# Side-chain replacements in a minibinder against a glutaredoxin domain-containing protein

The target was a glutaredoxin domain-containing protein from Sphaerotilaceae, possibly one domain of a longer chain. The site ran along its largely hydrophobic N-terminal helix and onto the helices and loops that follow. The minibinder had 86 residues, with three helices and a loop between the second and third.

Target sequence: MPSALTAAQRRELALFVAVVLTATLAWEGWGLWRTSQQDQALRAVVQPGDLRLISSVTCPFCTQARLRLREAQVPFSECFIERDAACAAEFQAHGAPGTPLVLVRGQAQLGFRAERVVQALQARRQAAERGR

Starting binder sequence: PSPFMQKIIAIVALIIDIISILAYLEALLSGKASLEVFLAIAIITQLIHYEARKRYEELDEKMQEYPFPKGSKEYRKYLGLDDDDQ

Folding the sequences together gives this model.
Amino acid sequence: MPSALTAAQRRELALFVAVVLTATLAWEGWGLWRTSQQDQALRAVVQPGDLRLISSVTCPFCTQARLRLREAQVPFSECFIERDAACAAEFQAHGAPGTPLVLVRGQAQLGFRAERVVQALQARRQAAERGR
Amino acid sequence: PSPFMQKIIAIVALIIDIISILAYLEALLSGKASLEVFLAIAIITQLIHYEARKRYEELDEKMQEYPFPKGSKEYRKYLGLDDDDQ
């Protein structure tokens, strides 16, 4: 069996462990912080009736978008192309690009990205202000 | 990213960290530990973290933009799970 670690070797191992764990936690914490900032921006800009999800029952990204919007307490409506003929017709009218199809006040986005939703709603308000 | 995918990244990160700690412990026990070895292993570990997260984010983006129903042959091909349908 190799000899036990000296006190200096234990200190070097402890420093290595501290550096590696600190870097990993900082990296993961920054990711969570960025997600929280996006959720706050959504809550600040989204009004009832702004978001509509055209979803599929077998779509995992649709489930993820739904959960994210619910956890962020962002209002939205959702319909399923397999269950609602009007939903399927609306999906086809946008060219059936994939699910979830996120309608931001009628403007279609493929997939849910919080920053795209925020940007679209902010751009729409600015355009309405200029058109007055 | 989703809370589910964030948990997967965290588990992978912990495994990578454990492997790097064992690698540095081996260098200490072999008498080869030095400042260069310390930094080399730490930098390699962070590069592996970066690469793993980059690949996760690419997969997450592809899955969000895929136009086919889940479970279809086209969907599996798009994810790289079935490469022999041509």
């Amino acid at each position: 069996m190799p000899s036990a670690l000296t006190a200096a070797q234990r200190r070097e191992l402890a420093l290595f462990v501290a550096v590696v764990l600190t870097a990993t936690l900082a990296w993961e914490g920054w990711g969570l912080w960025r997600t929280s900032q996006q959720d706050q921006a959504l809550r600040a800009v989204v009004q009832p009736g702004d978001l509509r999800l055209i979803s599929s029952v077998t779509c995992p990204f649709c489930t993820q978008a739904r959960l994210r919007l619910r956890e962020a307490q962002v209002p939205f409506s959702e319909c399923f192309i397999e269950r609602d003929a009007a939903c399927a017709a609306e999906f086809q009218a946008h060219g059936a690009p994939g699910t979830p199809l996120v309608l931001v006040r009628g403007q279609a986005q493929l997939g849910f990205r919080a920053e795209r939703v925020v940007q679209a709603l902010q751009a729409r308000r600015q355009a309405a202000e200029r058109g007055r | 990213p989703s809370p589910f995918m964030q948990k997967i990244i965290a588990i992978v990160a912990l495994i990578i960290d454990i492997i790097s700690i064992l690698a540095y412990l081996e260098a200490l026990l072999s008498g080869k530990a030095s400042l260069e070895v310390f930094l080399a292993i730490a930098i390699i570990t962070q590069l592996i973290h970066y690469e793993a997260r980059k690949r996760y984010e690419e997969l997450d983006e592809k899955m969000q933009e895929y136009p086919f129903p889940k479970g279809s042959k086209e969907y599996r091909k798009y994810l790289g799970l079935d490469d022999d349908d041509q």

Structures and the effects of each sequence change were computed, not measured. All replacements were in the binder. Each variant was built on and compared with the running best, initially the starting binder, and replacements were discarded unless described as carried forward.

## The contacts along the target's N-terminal helix

The first variant carried p.Leu28Tyr, p.Leu29Val and p.Asp60His; predicted target binding was greatly diminished. At the end of binder helix 1, Leu28 had rested against target Gln9 and Leu13, with a backbone hydrogen bond to Gln9, and Leu29 against target Leu5. Binder Asp60, in helix 2, had no consistent partner. The variant could not be placed reliably on the target. A bulky ring beside a shorter, branched side chain may have spoiled the fit, although no replacement was tested alone.

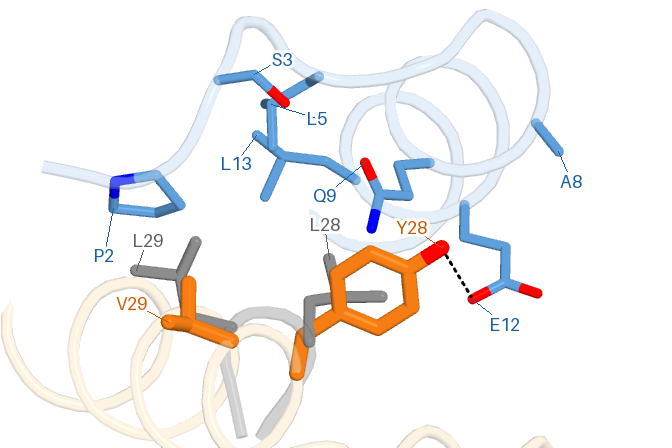
Close-up of p.Leu28Tyr and p.Leu29Val near target Leu5, Gln9 and Leu13, with old side chains gray, new ones orange and target residues blue. These views use one predicted model apiece and draw its polar contacts as dashes; a bond that most other predictions lack is treated as absent in the text.

Incorporating p.Pro3Tyr, p.Gln6Phe and p.Phe38Leu was predicted to reduce affinity. Binder Phe38, in helix 2, had lain against target Leu15 and Phe16, whereas in helix 1 Gln6 only grazed target Thr35 and Pro3 had no regular contact. No dependable complex emerged. Leucine may have covered the hydrophobic patch less fully than phenylalanine, but the other replacements could also have contributed.

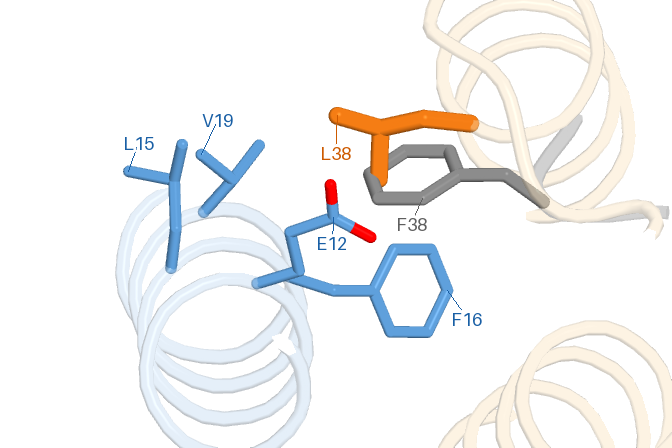
The p.Phe38Leu replacement beside target Leu15, Phe16 and Val19.

Swapped into the running best, p.Ile9Leu and p.Pro67Asn did not appreciably alter predicted binding. Binder Ile9 in helix 1 had brushed target Glu28, and Pro67 in the loop had brushed target Gly98. Neither new residue held a contact, which suggested that these marginal interactions mattered little. A salt bridge appeared between binder Glu61 and target Arg113, without evident benefit.

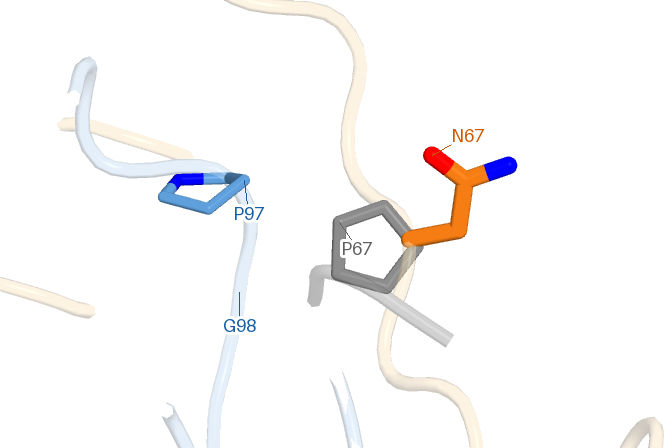
The p.Pro67Asn replacement beside target Pro97 and Gly98.

When introduced into this binder, p.Tyr24Met and p.Asp60Ser impaired predicted binding. Binder Tyr24, in helix 1, had hydrogen-bonded to target Glu12 while lying against Leu13 and Phe16. The variant's position on the target was uncertain. Methionine offers neither a ring nor a hydroxyl and binder Asp60 had no steady partner, so position 24 was the likelier, though unproven, cause.

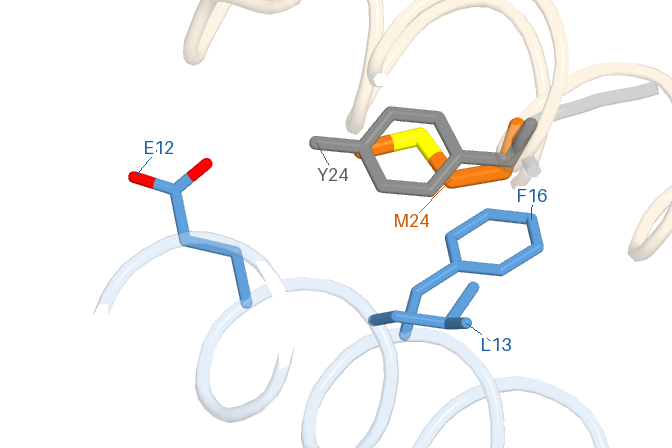
The p.Tyr24Met replacement beside target Glu12, Leu13 and Phe16.

## The binder's loop and the surrounding helices

The next variant carried p.Glu65Tyr, which improved predicted binding. In the binder's loop, Glu65 had only skimmed target Leu110, whereas tyrosine settled against Leu110 and Gly111. A ring plausibly suited this nonpolar surface better than a carboxylate. Binder Tyr66 also gained a main-chain hydrogen bond with target Thr99, binder Gln46 a hydrogen bond to target Trp27, and binder Leu25 a contact with target Leu13, while binder Gln64 left target Phe61. The replacement was carried forward.

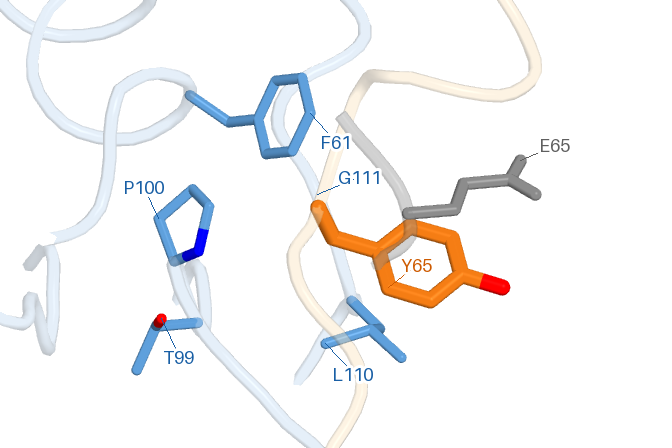
The p.Glu65Tyr replacement with target Thr99, Leu110 and Gly111.

Modeling suggested that, upon p.Glu61Lys, the binder retained its affinity for the target. Binder Glu61, late in helix 2, had made only slight contact with target Arg113. Lysine put a positive charge near that arginine, and binder Gln64 came to rest against it. The charge reversal was tolerated, perhaps because long, flexible side chains can keep their charges apart.

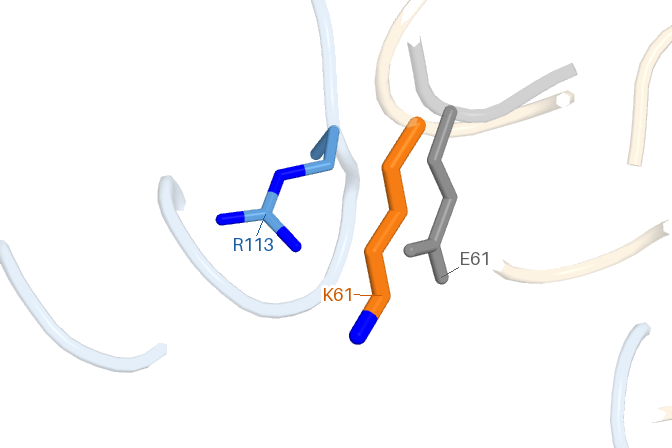
The p.Glu61Lys replacement beside target Arg113.

Another variant combined p.Phe4Tyr and p.Tyr65Glu; predicted target binding was diminished. Binder position 4, in helix 1, grazed target Gln64 with either ring. The restored Glu65 formed a salt bridge with target Arg116 in place of the packing on Leu110 and Gly111. Binder Tyr66 lost its bond to target Thr99, and Phe68 in the binder's loop left target Ile81 and Phe91. The salt bridge apparently did not compensate, consistent with the earlier gain from tyrosine alone.

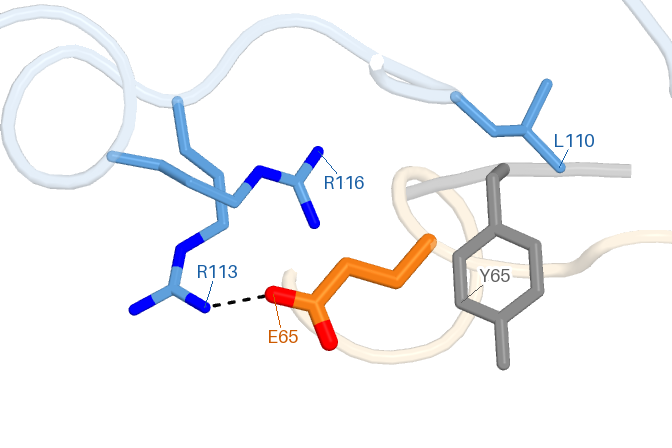
The p.Tyr65Glu replacement near target Leu110, Arg113 and Arg116, with the old binder superposed on the new pose.

Incorporating p.Asp60Thr, p.Tyr75Phe and p.Lys77Ile was expected to reduce affinity. In binder helix 3, Tyr75 had lightly touched target Gly95 and Ala96, which phenylalanine did not. Binder positions 60 and 77 lacked partners before and after. Binder Phe68 again left target Ile81 and Phe91, and binder Gln46 lost its bond to target Trp27. The effect seemed indirect and could not be assigned to one replacement.

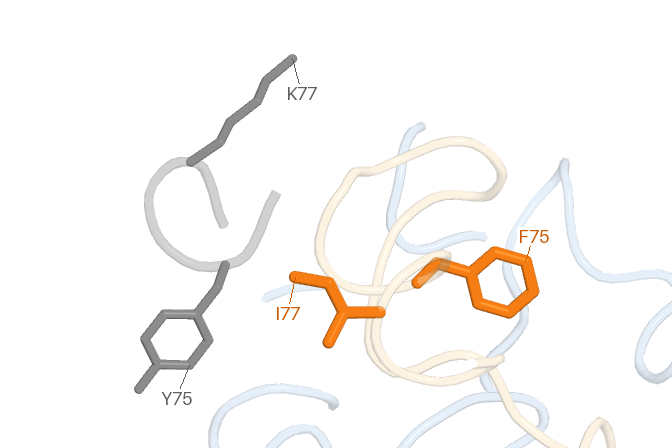
The p.Tyr75Phe and p.Lys77Ile replacements, with the old binder superposed on the new pose and no target residue near enough to draw.

Swapped into the running best, p.Glu74Tyr left predicted binding essentially unchanged. Neither side chain at this position in binder helix 3 engaged the target consistently, so the added ring presumably had no target surface to cover.

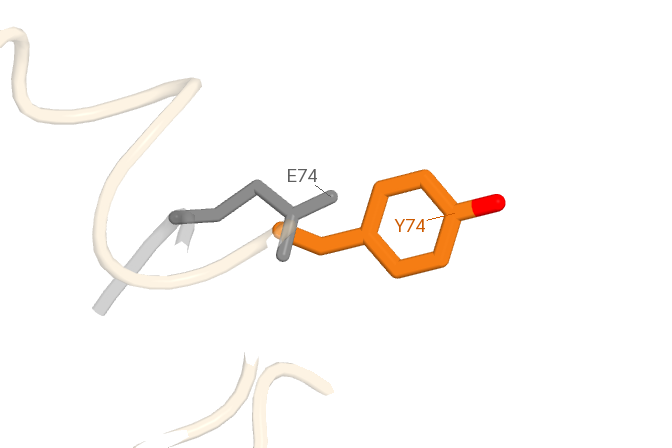
The p.Glu74Tyr replacement, with the old binder superposed on the new pose and no target residue within drawing range.

When introduced together, p.Ile9Met and p.Tyr65Arg impaired predicted binding. Binder Met9 gave up only a glancing contact with target Glu28, but Arg65 kept none of the packing on target Leu110 and Gly111. As in the Glu65 variant, binder Tyr66 parted from target Thr99, and binder Phe68 from target Ile81 and Phe91. Variants with either charge at position 65 thus fared worse, suggesting that tyrosine helped seat the loop.

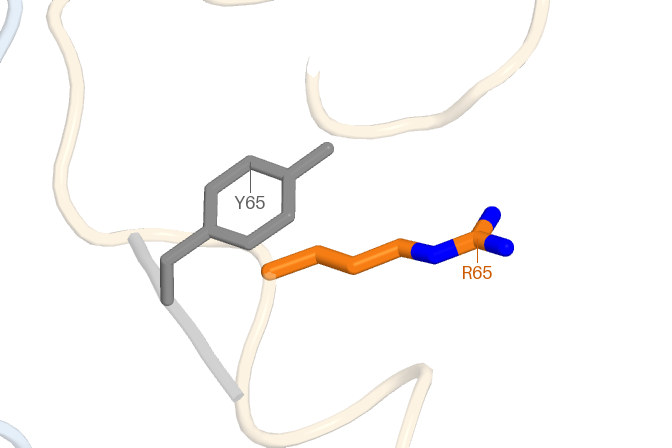
The p.Tyr65Arg replacement, with the old binder superposed on the new pose and no target residue close enough to show.

A further variant carried p.Phe4Val, which tended to leave predicted binding alone. Valine grazed target Gln64 just as the binder's phenylalanine had, so the ring appeared dispensable. Binder Glu57, in helix 2, gained a salt bridge with target Arg34, with no clear advantage.

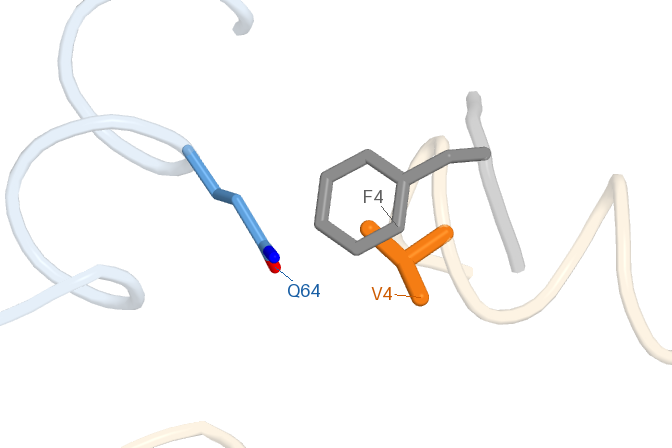
The p.Phe4Val replacement beside target Gln64.

Modeling suggested that, upon p.Ser20Ala and p.Gln46Glu, the binder retained its affinity. Ala20 in binder helix 1 lay against target Phe16, as serine had. In helix 2, Glu46 traded the hydrogen bond to target Trp27 for contact with Ala23. Binder His49 gained packing on target Thr24, while binder Phe68 left target Ala96. The replacements may each have been neutral or may have offset one another.

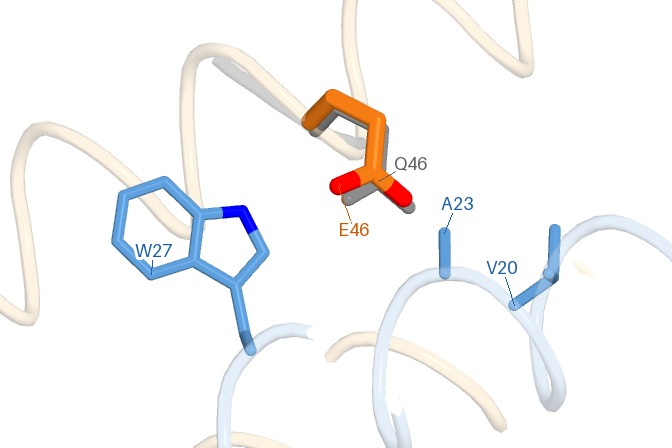
The p.Gln46Glu replacement among target Val20, Ala23 and Trp27.

The next variant combined p.Tyr24Leu, p.Ala33Leu and p.Phe68Leu; predicted target binding was sharply diminished. Binder Tyr24 had covered target Glu12, Leu13 and Phe16, while Ala33, between helices 1 and 2, had brushed Glu12. Binder Phe68 had nestled among target Ile81, Phe91, Ala96, Pro97 and Gly98, with a main-chain hydrogen bond to Pro97. No reliable arrangement was found for the variant. Removing rings from two separate patches was a plausible cause, but the individual contributions were unresolved.

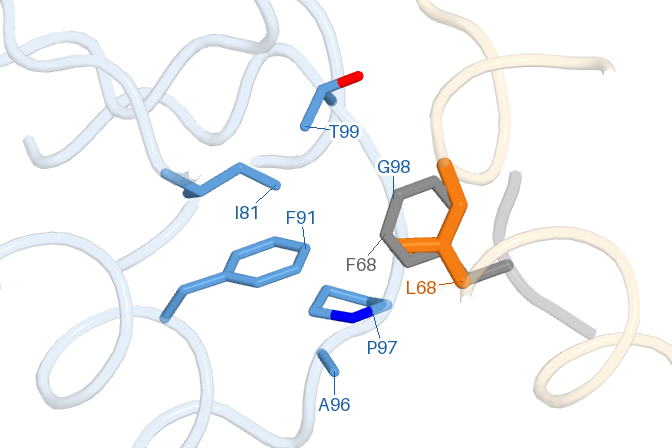
The p.Phe68Leu replacement near target Ile81, Phe91 and Pro97, with the variant superposed on the earlier design's pose.

## The binder's first helix and its partner surfaces

Incorporating p.Ala23Val was not expected to alter affinity. Neither residue at this position in binder helix 1 made steady contact with the target, so the extra nonpolar bulk presumably added nothing to the interface.

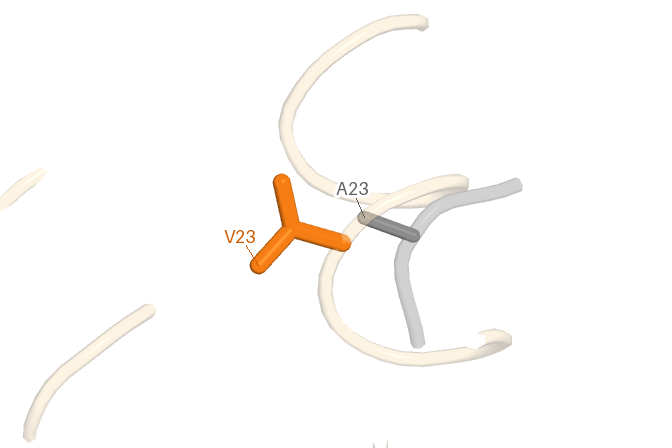
The p.Ala23Val replacement, with no target residue near enough to draw.

Swapped into the running best, p.Gln6Arg, p.Glu61Lys and p.Glu74Tyr boosted predicted binding. Binder Gln6 had skimmed target Leu32 and Thr35, whereas arginine formed a salt bridge with target Glu71, despite the like charge of target Arg68 nearby. Binder Lys61 again approached target Arg113, and Tyr74 remained without a partner. Elsewhere, binder Phe4 gained a backbone hydrogen bond to target Gln64, binder His49 met target Trp27, and binder Glu57 paired with target Arg34, while binder Leu79 left target Gly95. Because Lys61 and Tyr74 had each been neutral alone, Arg6 was the likeliest contributor, although it was not tested separately. All three were carried forward.

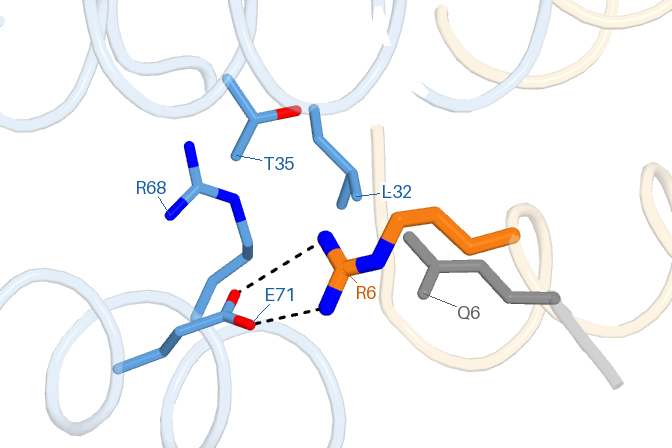
The p.Gln6Arg replacement with target Leu32, Thr35, Arg68 and Glu71.

When introduced into this binder, p.Pro3Tyr and p.Ala13Tyr impaired predicted binding. Binder Pro3 had by now rested on target Arg68, a contact that tyrosine lost. Binder Tyr13 spread over target Thr24, Trp27 and Glu28, where alanine had only grazed Thr24 and Glu28. However, binder Arg6 lost its salt bridge with target Glu71, and binder Leu25 left target Leu13. Either replacement may have shifted helix 1, so that new packing came at the expense of existing contacts.

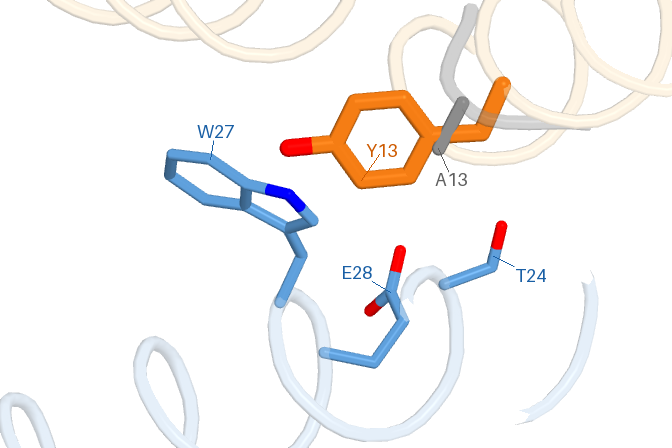
The p.Ala13Tyr replacement against target Thr24, Trp27 and Glu28.

Another variant carried p.Asp17Glu, p.Gln64Arg and p.Phe68Tyr, which together worsened predicted binding substantially. In binder helix 1, Glu17 kept the hydrogen bond to target Thr24 but lost the packing on Val20. Binder Arg64 stayed against target Arg113 and added a hydrogen bond to the backbone of target Phe112, while Tyr68 reproduced the contacts of phenylalanine. Binder Ile21 left target Phe16, and binder Phe4 lost its bond to target Gln64, although binder Gln46 and His49 made new contacts. A lengthened acid or a hydroxyl in nonpolar surroundings might have been costly, but the contacts did not explain so large a decline.

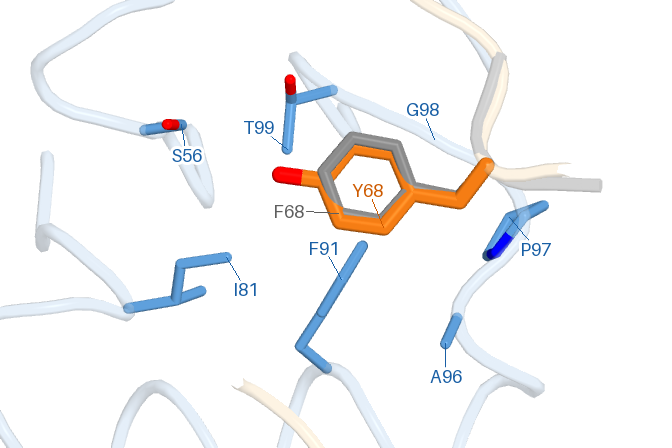
The p.Phe68Tyr replacement among target Ile81, Phe91, Pro97 and Gly98.

Modeling suggested that, upon p.Phe4Val in this newer background, the binder again retained its affinity. Valine preserved both the packing on target Gln64 and the backbone hydrogen bond to it. Neither interaction appeared to need an aromatic side chain.

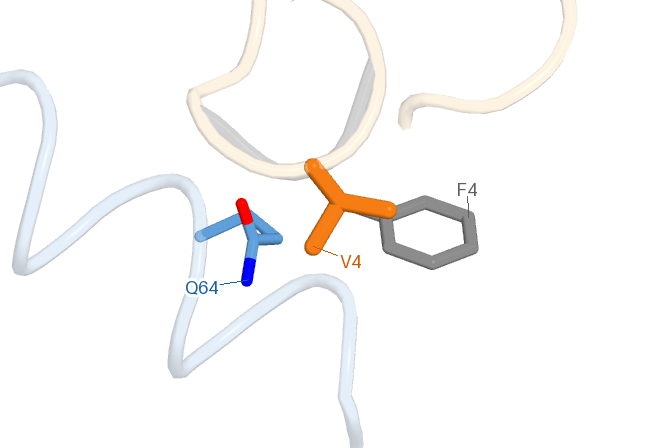
The p.Phe4Val replacement next to target Gln64.

A further variant combined p.Ser20Ala and p.Tyr56Leu; predicted target binding was enhanced. Binder position 20 lay against target Phe16 before and after, and position 56, in helix 2, had no consistent partner with either residue. The contacts therefore did not explain the gain. Alanine favors helices and suits an aromatic neighbor, but it had brought no net benefit alongside p.Gln46Glu, so neither replacement could be credited alone. Both were carried forward.

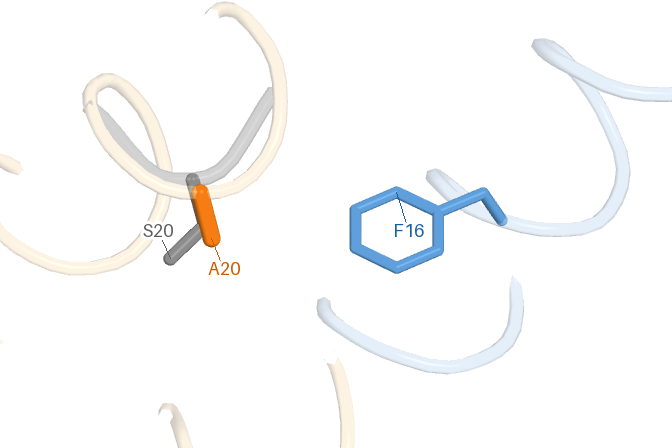
The p.Ser20Ala replacement beside target Phe16.

## The complete interface

The best design overall carried p.Gln6Arg, p.Ser20Ala, p.Tyr56Leu, p.Glu61Lys, p.Glu65Tyr and p.Glu74Tyr. It was predicted to bind far better than the starting binder, and its interface was modeled with confidence.

Final binder sequence: PSPFMRKIIAIVALIIDIIAILAYLEALLSGKASLEVFLAIAIITQLIHYEARKRLEELDKKMQYYPFPKGSKYYRKYLGLDDDDQ

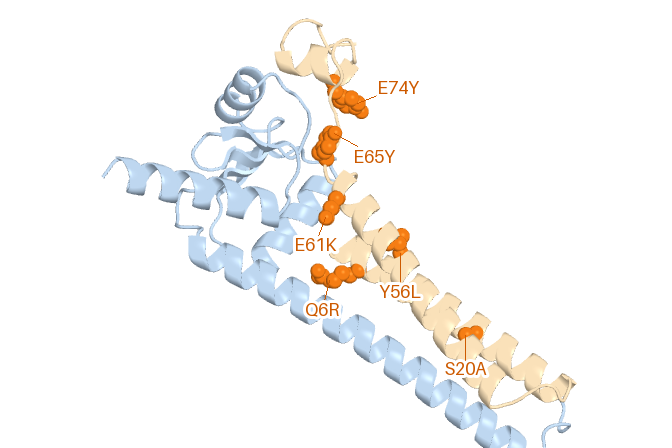
The whole final complex, with the target pale blue, the binder pale orange and side chains that differ from the start shown as orange spheres.

## What the target wanted from a binder

Along the target's N-terminal helix, the predictions favored keeping a continuous nonpolar cover. Binder Ala20, Ile21, Tyr24, Phe38 and Ile41 surrounded target Phe16, with the Tyr24 hydroxyl bonded to target Glu12, and binder Leu25, Leu28 and Leu29 covered target Leu5 and Leu13. Farther along, binder Asp17 hydrogen-bonded to target Thr24, while binder Gln46, His49, Tyr50 and Arg53 enclosed target Trp27.

In the binder's loop, the predictions favored aromatic residues: Tyr65 against target Leu110, the best-supported single gain, and Phe68 against target Ile81 and Phe91. Main-chain hydrogen bonds from binder Tyr66 and Phe68 to target Thr99 and Pro97 accompanied this packing. With less certainty, they also favored arginine at binder position 6, within reach of target Glu71. Binder positions 4, 23, 61 and 74 tolerated the single replacements tried.

The predictions argued against a charged residue at binder position 65. They also disfavored removing the rings at binder positions 24, 38 and 68, or adding rings at 3, 13 and 28, although these changes were seen only in combinations. An added salt bridge or a larger side chain did not by itself signal better predicted binding, particularly when established packing was lost elsewhere.